Scientist: Which surface of this bacterial nitroreductase does our 73-residue minibinder cover?

Target: MSNTFFDAIRHRRSIYAISKEAVISDEKIQEIVEEAVKHTPSSFNSQSSRVLVLLGEQSDKFWDLTTETLRVVTGGGEGFASTEEKMAAFRSGYGTILFFEDESVVRGLQEKFPSYEANFPIWSNQSNGMLQLVVWTALEAEGLGASLQHYNPLVDEQVKKEWSVPENWKLIAQLPFGKPVAPAGEKQFQPISERVKVSK

Starting binder: GSSYMELLARLMEELREAARHSDDEGEVERAARKLKFAVLDYRDDDSIDSPSDVVNFALRELKEWRRRQRRRR

Predicted complex (target, then binder):
């Protein structure tokens, strides 16, 4: 039990093959996201992160609009089939978590503390990244699989229109999730001694 | 991992070279499409997917090339 957190960290992988089979209730998904949002720290305790949970048909709509956006920007055609297949895999999942930052909070801090003007956008993204990892890890600890995607800023206008997202909410990342259909492959690790140094 | 990043670097350079040296819109468009699809098709066993910046780079290169062609008359 002393390593339950690290069991969850080691378990979390990028899982692309996902399905619509229910694993936990919609209420439990909401509770996980709310706990993560509540307890993930932020610079100056700004609490600037925002989340939209898309379930079922709403998740399907997100991947449909993303697919169409990608078809336009690529020109479509024969080369698009592999991209369509990847989009269909995300669409086959149970839901998608959309992560945002409230830029009005960031701007407000920049105005209050001009000496940190360049820092607040960086710290805002760092806070959102921590939230993304917490949600991802917690969902996979419950038996779901997920992967972290960045189709922003290509889809931002369509997302705002479809779900009436507030103008100040900047889309940061997307997390499609669902019951895993296949495990992740074997992961290779770079030498730890080159990534961690201890000074006494 | 690193073979994918080497592929992307190569495709980005191919697009830059075509955009700098070619008068053939088809050549520049093909290089841009090749790069866009390479990044959009990527997946890996424990990676984070970030295709939009590379797609936007490819769109920008083609747009700038077209703008330069219009100025040449």
């Amino acid at each position: 039990m002393s390593n339950t957190f690290f069991d969850a960290i080691r378990h979390r992988r990028s899982i692309y093959a996902i399905s619509k089979e229910a694993v936990i209730s919609d209420e439990k998904i909401q509770e996980i996201v709310e706990e993560a949002v509540k307890h993930t720290p932020s610079s100056f305790n700004s609490q600037s992160s925002r989340v939209l949970v898309l379930l079922g048909e709403q998740s399907d709509k997100f991947w449909d609009l993303t697919t169409e956006t990608l078809r336009v920007v690529t020109g479509g055609g024969e080369g698009f089939a592999s991209t369509e297949e990847k989009m269909a895999a995300f669409r086959s999942g149970y839901g998608t978590i959309l992560f945002f930052e409230d830029e009005s909070v960031v701007r407000g801090l920049q105005e209050k503390f001009p000496s940190y003007e360049a820092n607040f956008p960086i710290w805002s993204n760092q806070s959102n990244g921590m939230l993304q990892l917490v949600v991802w890890t917690a969902l996979e600890a419950e038996g779901l699989g997920a992967s972290l995607q960045h189709y922003n800023p290509l889809v931002d206008e369509q997302v705002k229109k479809e779900w009436s997202v507030p103008e100040n909410w900047k889309l940061i990342a997307q997390l499609p999730f669902g019951k895993p259909v296949a495990p992740a492959g074997e992961k290779q690790f770079q030498p730890i001694s080159e990534r961690v140094k201890v000074s006494k | 991992g690193s073979s994918y990043m080497e592929l992307l670097a190569r495709l980005m350079e191919e697009l830059r070279e075509a955009a700098r040296h070619s008068d053939d819109e088809g050549e520049v468009e093909r290089a841009a499409r090749k790069l866009k699809f390479a990044v959009l098709d990527y997946r890996d066993d424990d990676s984070i997917d970030s295709p939009s910046d590379v797609v936007n780079f490819a769109l920008r290169e083609l747009k700038e090339w077209r703008r330069r062609q219009r100025r040449r008359r």

Colleague: The site spans a helix-and-loop stretch from L70 to A89, loops around R12–Y16 and A184–K187, and the L148–L154 segment. Every gain, loss or lack of change described here is a computational estimate, as is every structure.

Scientist: Each step mutates the best binder so far, the baseline. What does the loop mutation D46G do?

Colleague: It gives a poorer predicted binder. Glycine removes a negative charge and frees the backbone, but neither design is placed reliably on the target, so contacts offer no explanation.

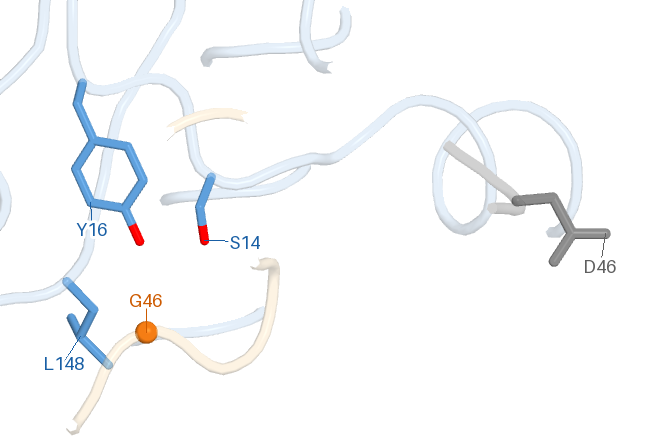
Binder mutation D46G near target S14, Y16 and L148, with the old binder overlaid on the new pose (old side chain gray, new residue orange, target blue). Only one of the repeated predictions is pictured each time, with dashes for its possible hydrogen bonds; some don't hold up in repeat predictions, and the text doesn't count them.

Scientist: And R43L with D49K, in the same loop?

Colleague: Predicted binding is reduced. One mutation removes a positive charge and the other reverses a negative one. With the binding geometry still uncertain, neither can be singled out.

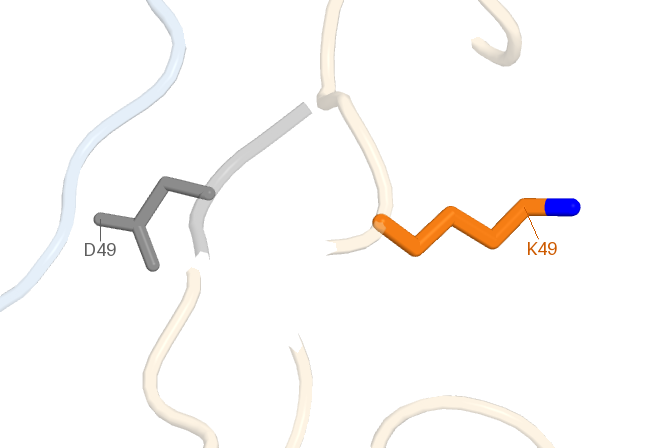
Binder mutation D49K, with the old binder overlaid on the new pose.

Scientist: What about D44S?

Colleague: The design is far more likely to bind, by the model, and becomes the baseline. It now has a credible position, with loop residue S44 hydrogen-bonding to target Y16 through both backbone and side chain. A small, neutral hydroxyl probably suits this spot better than a carboxylate.

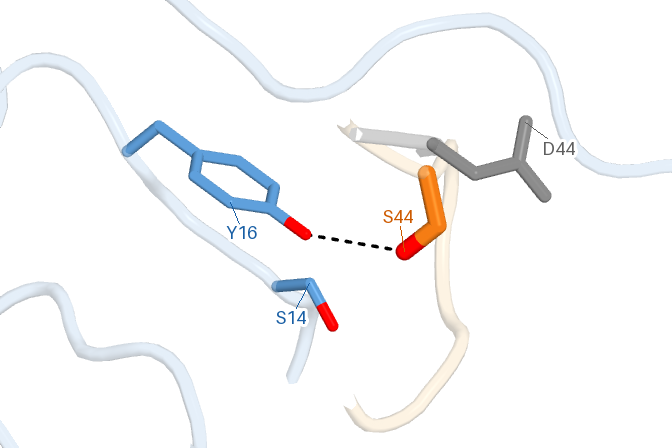
Binder mutation D44S beside target S14 and Y16.

Scientist: Further along the loop, S47N?

Colleague: That is a poorer predicted binder. The backbone hydrogen bond to target S14 survives, and binder D45 and I48 gain contacts with target G185 and W136, respectively. However, binder S44 loses its bonds to target Y16, suggesting that the larger side chain shifts the loop.

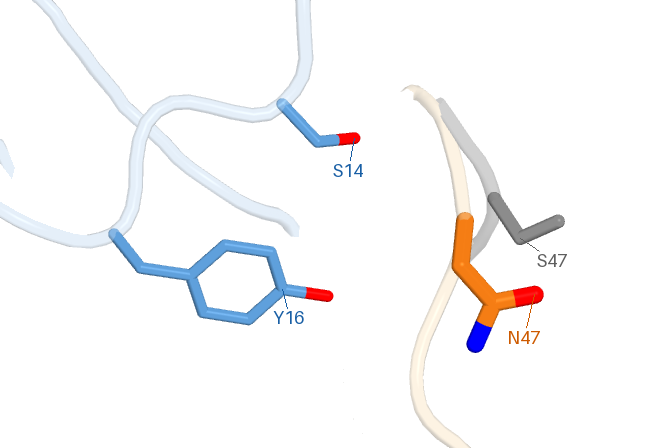
Binder mutation S47N beside target S14 and Y16.

Scientist: How does D46Q fare alongside N56Y, in helix 3?

Colleague: Predicted binding is greatly reduced, and the binder has no dependable placement. In the baseline, D46 forms salt bridges with target R12, R13 and K187 and hydrogen bonds with S14, while binder N56 only grazes target P153 and L154. Losing the charge is a plausible cause, though the bulky tyrosine may contribute.

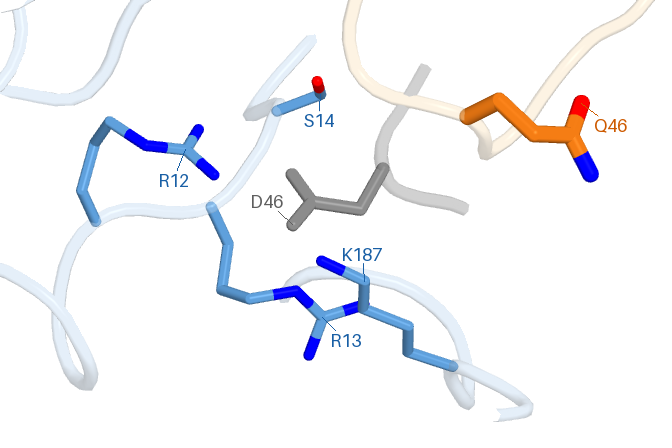
Binder mutation D46Q among target R12, R13, S14 and K187.

Scientist: What happens with Y42F, in the loop?

Colleague: The model makes it less likely to bind. Only the hydroxyl goes, and the backbone hydrogen bond to target K86 remains, so the contacts don't explain the decline.

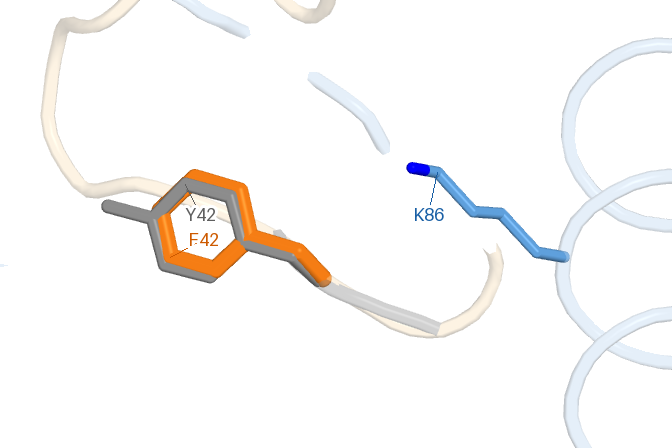
Binder mutation Y42F beside target K86.

Scientist: And S47W?

Colleague: A far poorer predicted binder. Serine's backbone bonds to target S14, whereas the tryptophan design cannot be placed with confidence. Both larger replacements fare worse than serine, so space here may be tight.

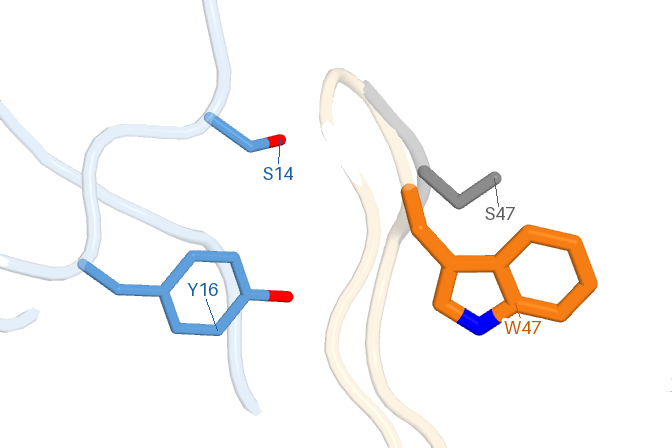
Binder mutation S47W near target S14 and Y16.

Scientist: Over in helix 2, what does F37W do?

Colleague: It sharply reduces predicted binding. Binder F37 rests against target T74, G79 and F80, and with tryptophan no clear arrangement emerges. The double ring may be too large for that patch.

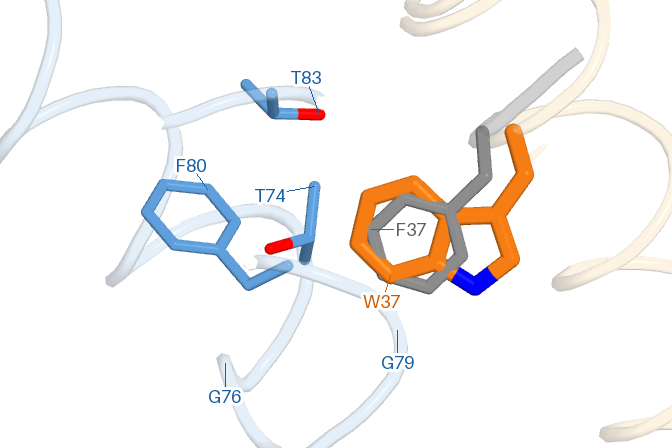
Binder mutation F37W near target T74, G79 and F80.

Scientist: Next door, K36M?

Colleague: Predicted binding is greatly improved, so M36 joins S44 in the baseline. Lysine hydrogen-bonds to the backbone of target V73 and lies against T74. Methionine keeps only the T74 contact, and binder V55 also loses touch with target V73. The contacts alone don't explain the gain, but methionine may avoid the cost of partly burying a charge.

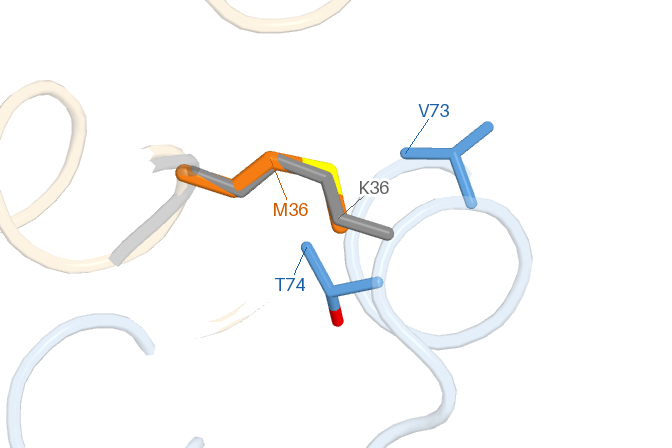
Binder mutation K36M beside target V73 and T74.

Scientist: From that baseline, what about F37Y?

Colleague: It is less likely to bind, by the model. Tyrosine keeps the ring's packing and adds hydrogen bonds to target T74 and the G76 backbone, while binder S50 gains packing against target H150. But binder R33 loses its own bond to G76, so the hydroxyl may be competing for that partner.

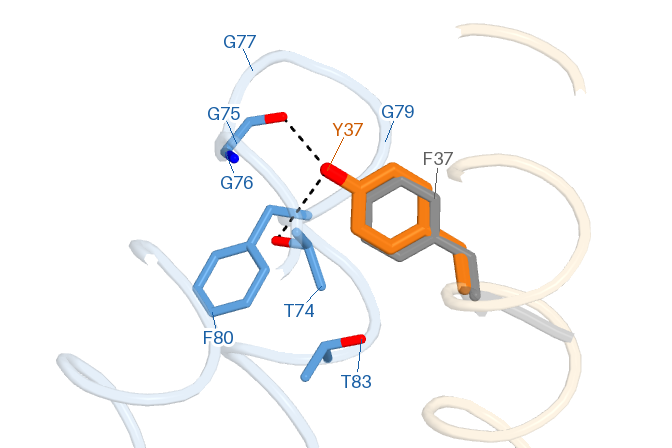
Binder mutation F37Y near target T74, G76, G79 and F80.

Scientist: And R33Q, on the same helix?

Colleague: Predicted binding is essentially unchanged, and R33 stays. Glutamine, like arginine, hydrogen-bonds to the backbone of target T74 and G76, which suggests those bonds matter more than the charge.

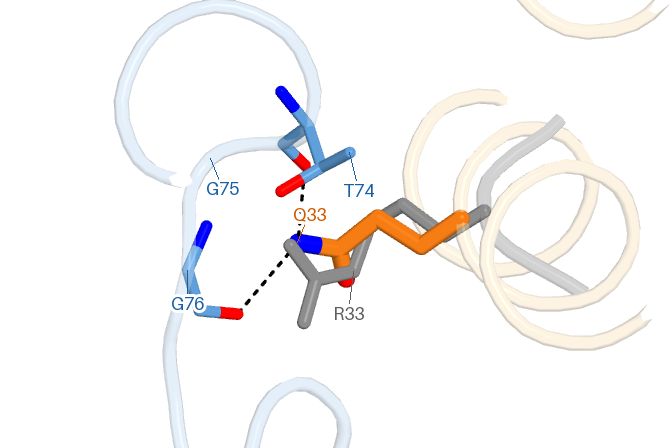
Binder mutation R33Q beside target T74, G75 and G76.

Scientist: Back in the loop, D45P?

Colleague: It is about as likely to bind, by the model, and isn't kept. Proline preserves the backbone bond to target R13 and the packing against G185 and E186, so this carboxylate seems dispensable. Elsewhere, binder S44 loses its side-chain bond to target Y16, while binder S50 settles against target H150.

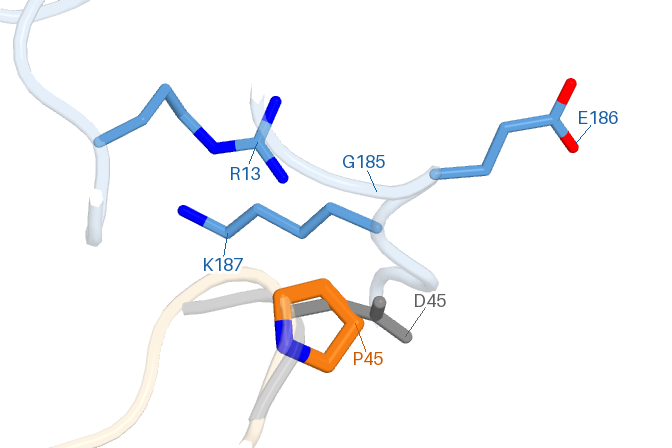
Binder mutation D45P near target R13, G185, E186 and K187.

Scientist: What if one step combines F37Q and D46E?

Colleague: The result is a much poorer predicted binder. Of the ring's target partners, Q37 retains only G79. Binder E46 loses the salt bridge to target K187 and a hydrogen bond to S14. Binder L40 also loses its bond to target K86, and binder D41 rearranges against target S82 and T83. This step cannot apportion the damage.

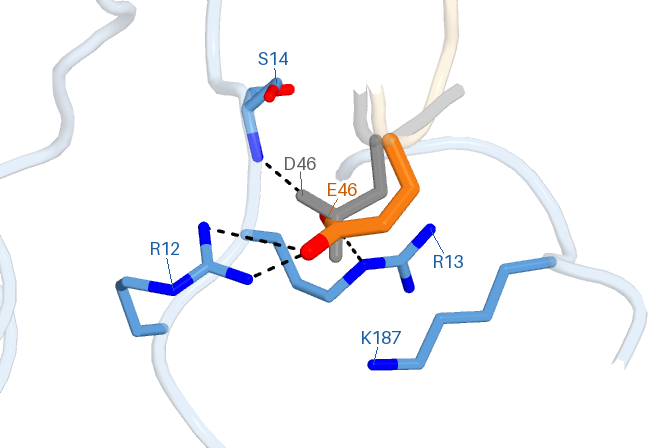
Binder mutation D46E, from the paired step, among target R12, R13, S14 and K187.

Scientist: And D46E alone?

Colleague: Predicted binding is again greatly reduced. Here glutamate keeps aspartate's contacts, and binder P51 gains one with target H150. Yet binder S44 loses its side-chain bond to target Y16, and binder D45 loses contacts with target R13 and E186. The extra methylene probably displaces the loop, so matching the charge appears insufficient.

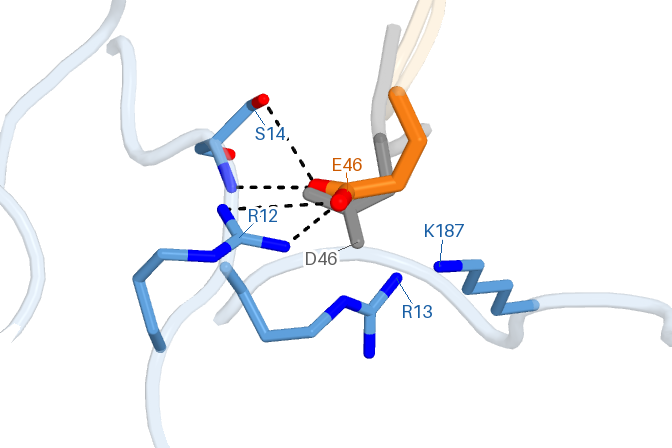
Binder mutation D46E alone, among target R12, R13, S14 and K187.

Scientist: How about I48M with S50H, both in the loop?

Colleague: They make a better predicted binder, and both enter the baseline. Methionine lies against target L148, as isoleucine does. Histidine keeps serine's hydrogen bond to target H150 and adds packing against it. Either the ring's broader surface or methionine's flexibility could help, since neither mutation appears alone.

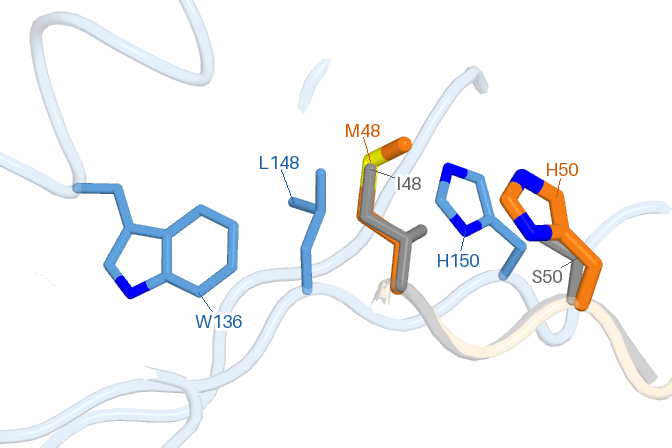
Binder mutations I48M and S50H near target W136, L148 and H150.

Scientist: And R33L in helix 2 with P51S in helix 3?

Colleague: By the model, that design is far less likely to bind. Leucine touches target T74, but its side chain cannot make arginine's hydrogen bonds. Binder S51 still meets target Y151, and binder S52 gains contacts with target H150 and Y151. Meanwhile, binder M36 and L40 lose contacts with target T74 and K86, respectively. Helix 2 may be losing an anchor, though removing proline's rigidity could also matter.

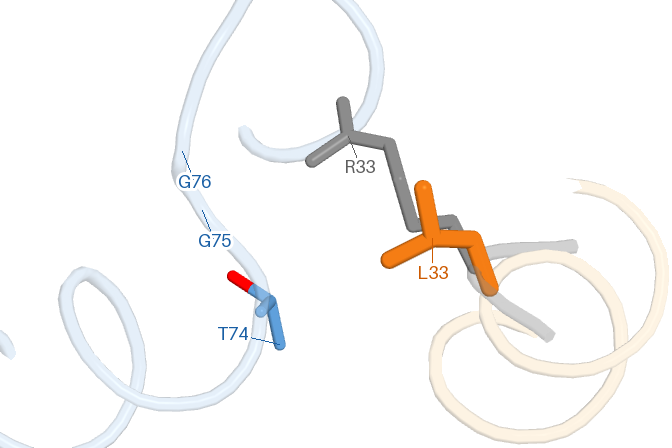
Binder mutation R33L beside target T74, G75 and G76.

Scientist: Which design comes out best overall?

Colleague: The one carrying K36M, D44S, I48M and S50H. It is a far better predicted binder than the start, with a confidently modelled interface.

Final binder: GSSYMELLARLMEELREAARHSDDEGEVERAARKLMFAVLDYRSDDSMDHPSDVVNFALRELKEWRRRQRRRR

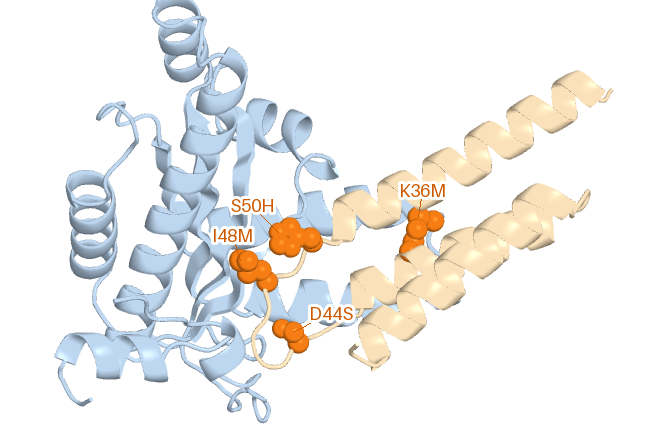
The final complex, with the target pale blue, the binder pale orange and side chains that differ from the start as orange spheres.

Scientist: So what does this target want from a binder?

Colleague: The predictions favor a closely fitted loop: aspartate at 46 for the target's basic R12, R13 and K187, serine at 44 for target Y16, and a small residue at 47. They also favor M48 with H50, as a pair, against target L148 and H150. Between them, binder D49 forms a salt bridge with target K86 and pairs with the backbone of target L148 and H150, though no step isolates its contribution.

On helix 2, they favor uncharged methionine at 36, phenylalanine at 37 against target T74, G79 and F80, and probably a hydrogen-bond donor such as arginine or glutamine at 33. Position 45 tolerates proline, while 42 does better as tyrosine than phenylalanine. They argue against enlarging 37 or 47, and against lengthening D46 or removing its charge.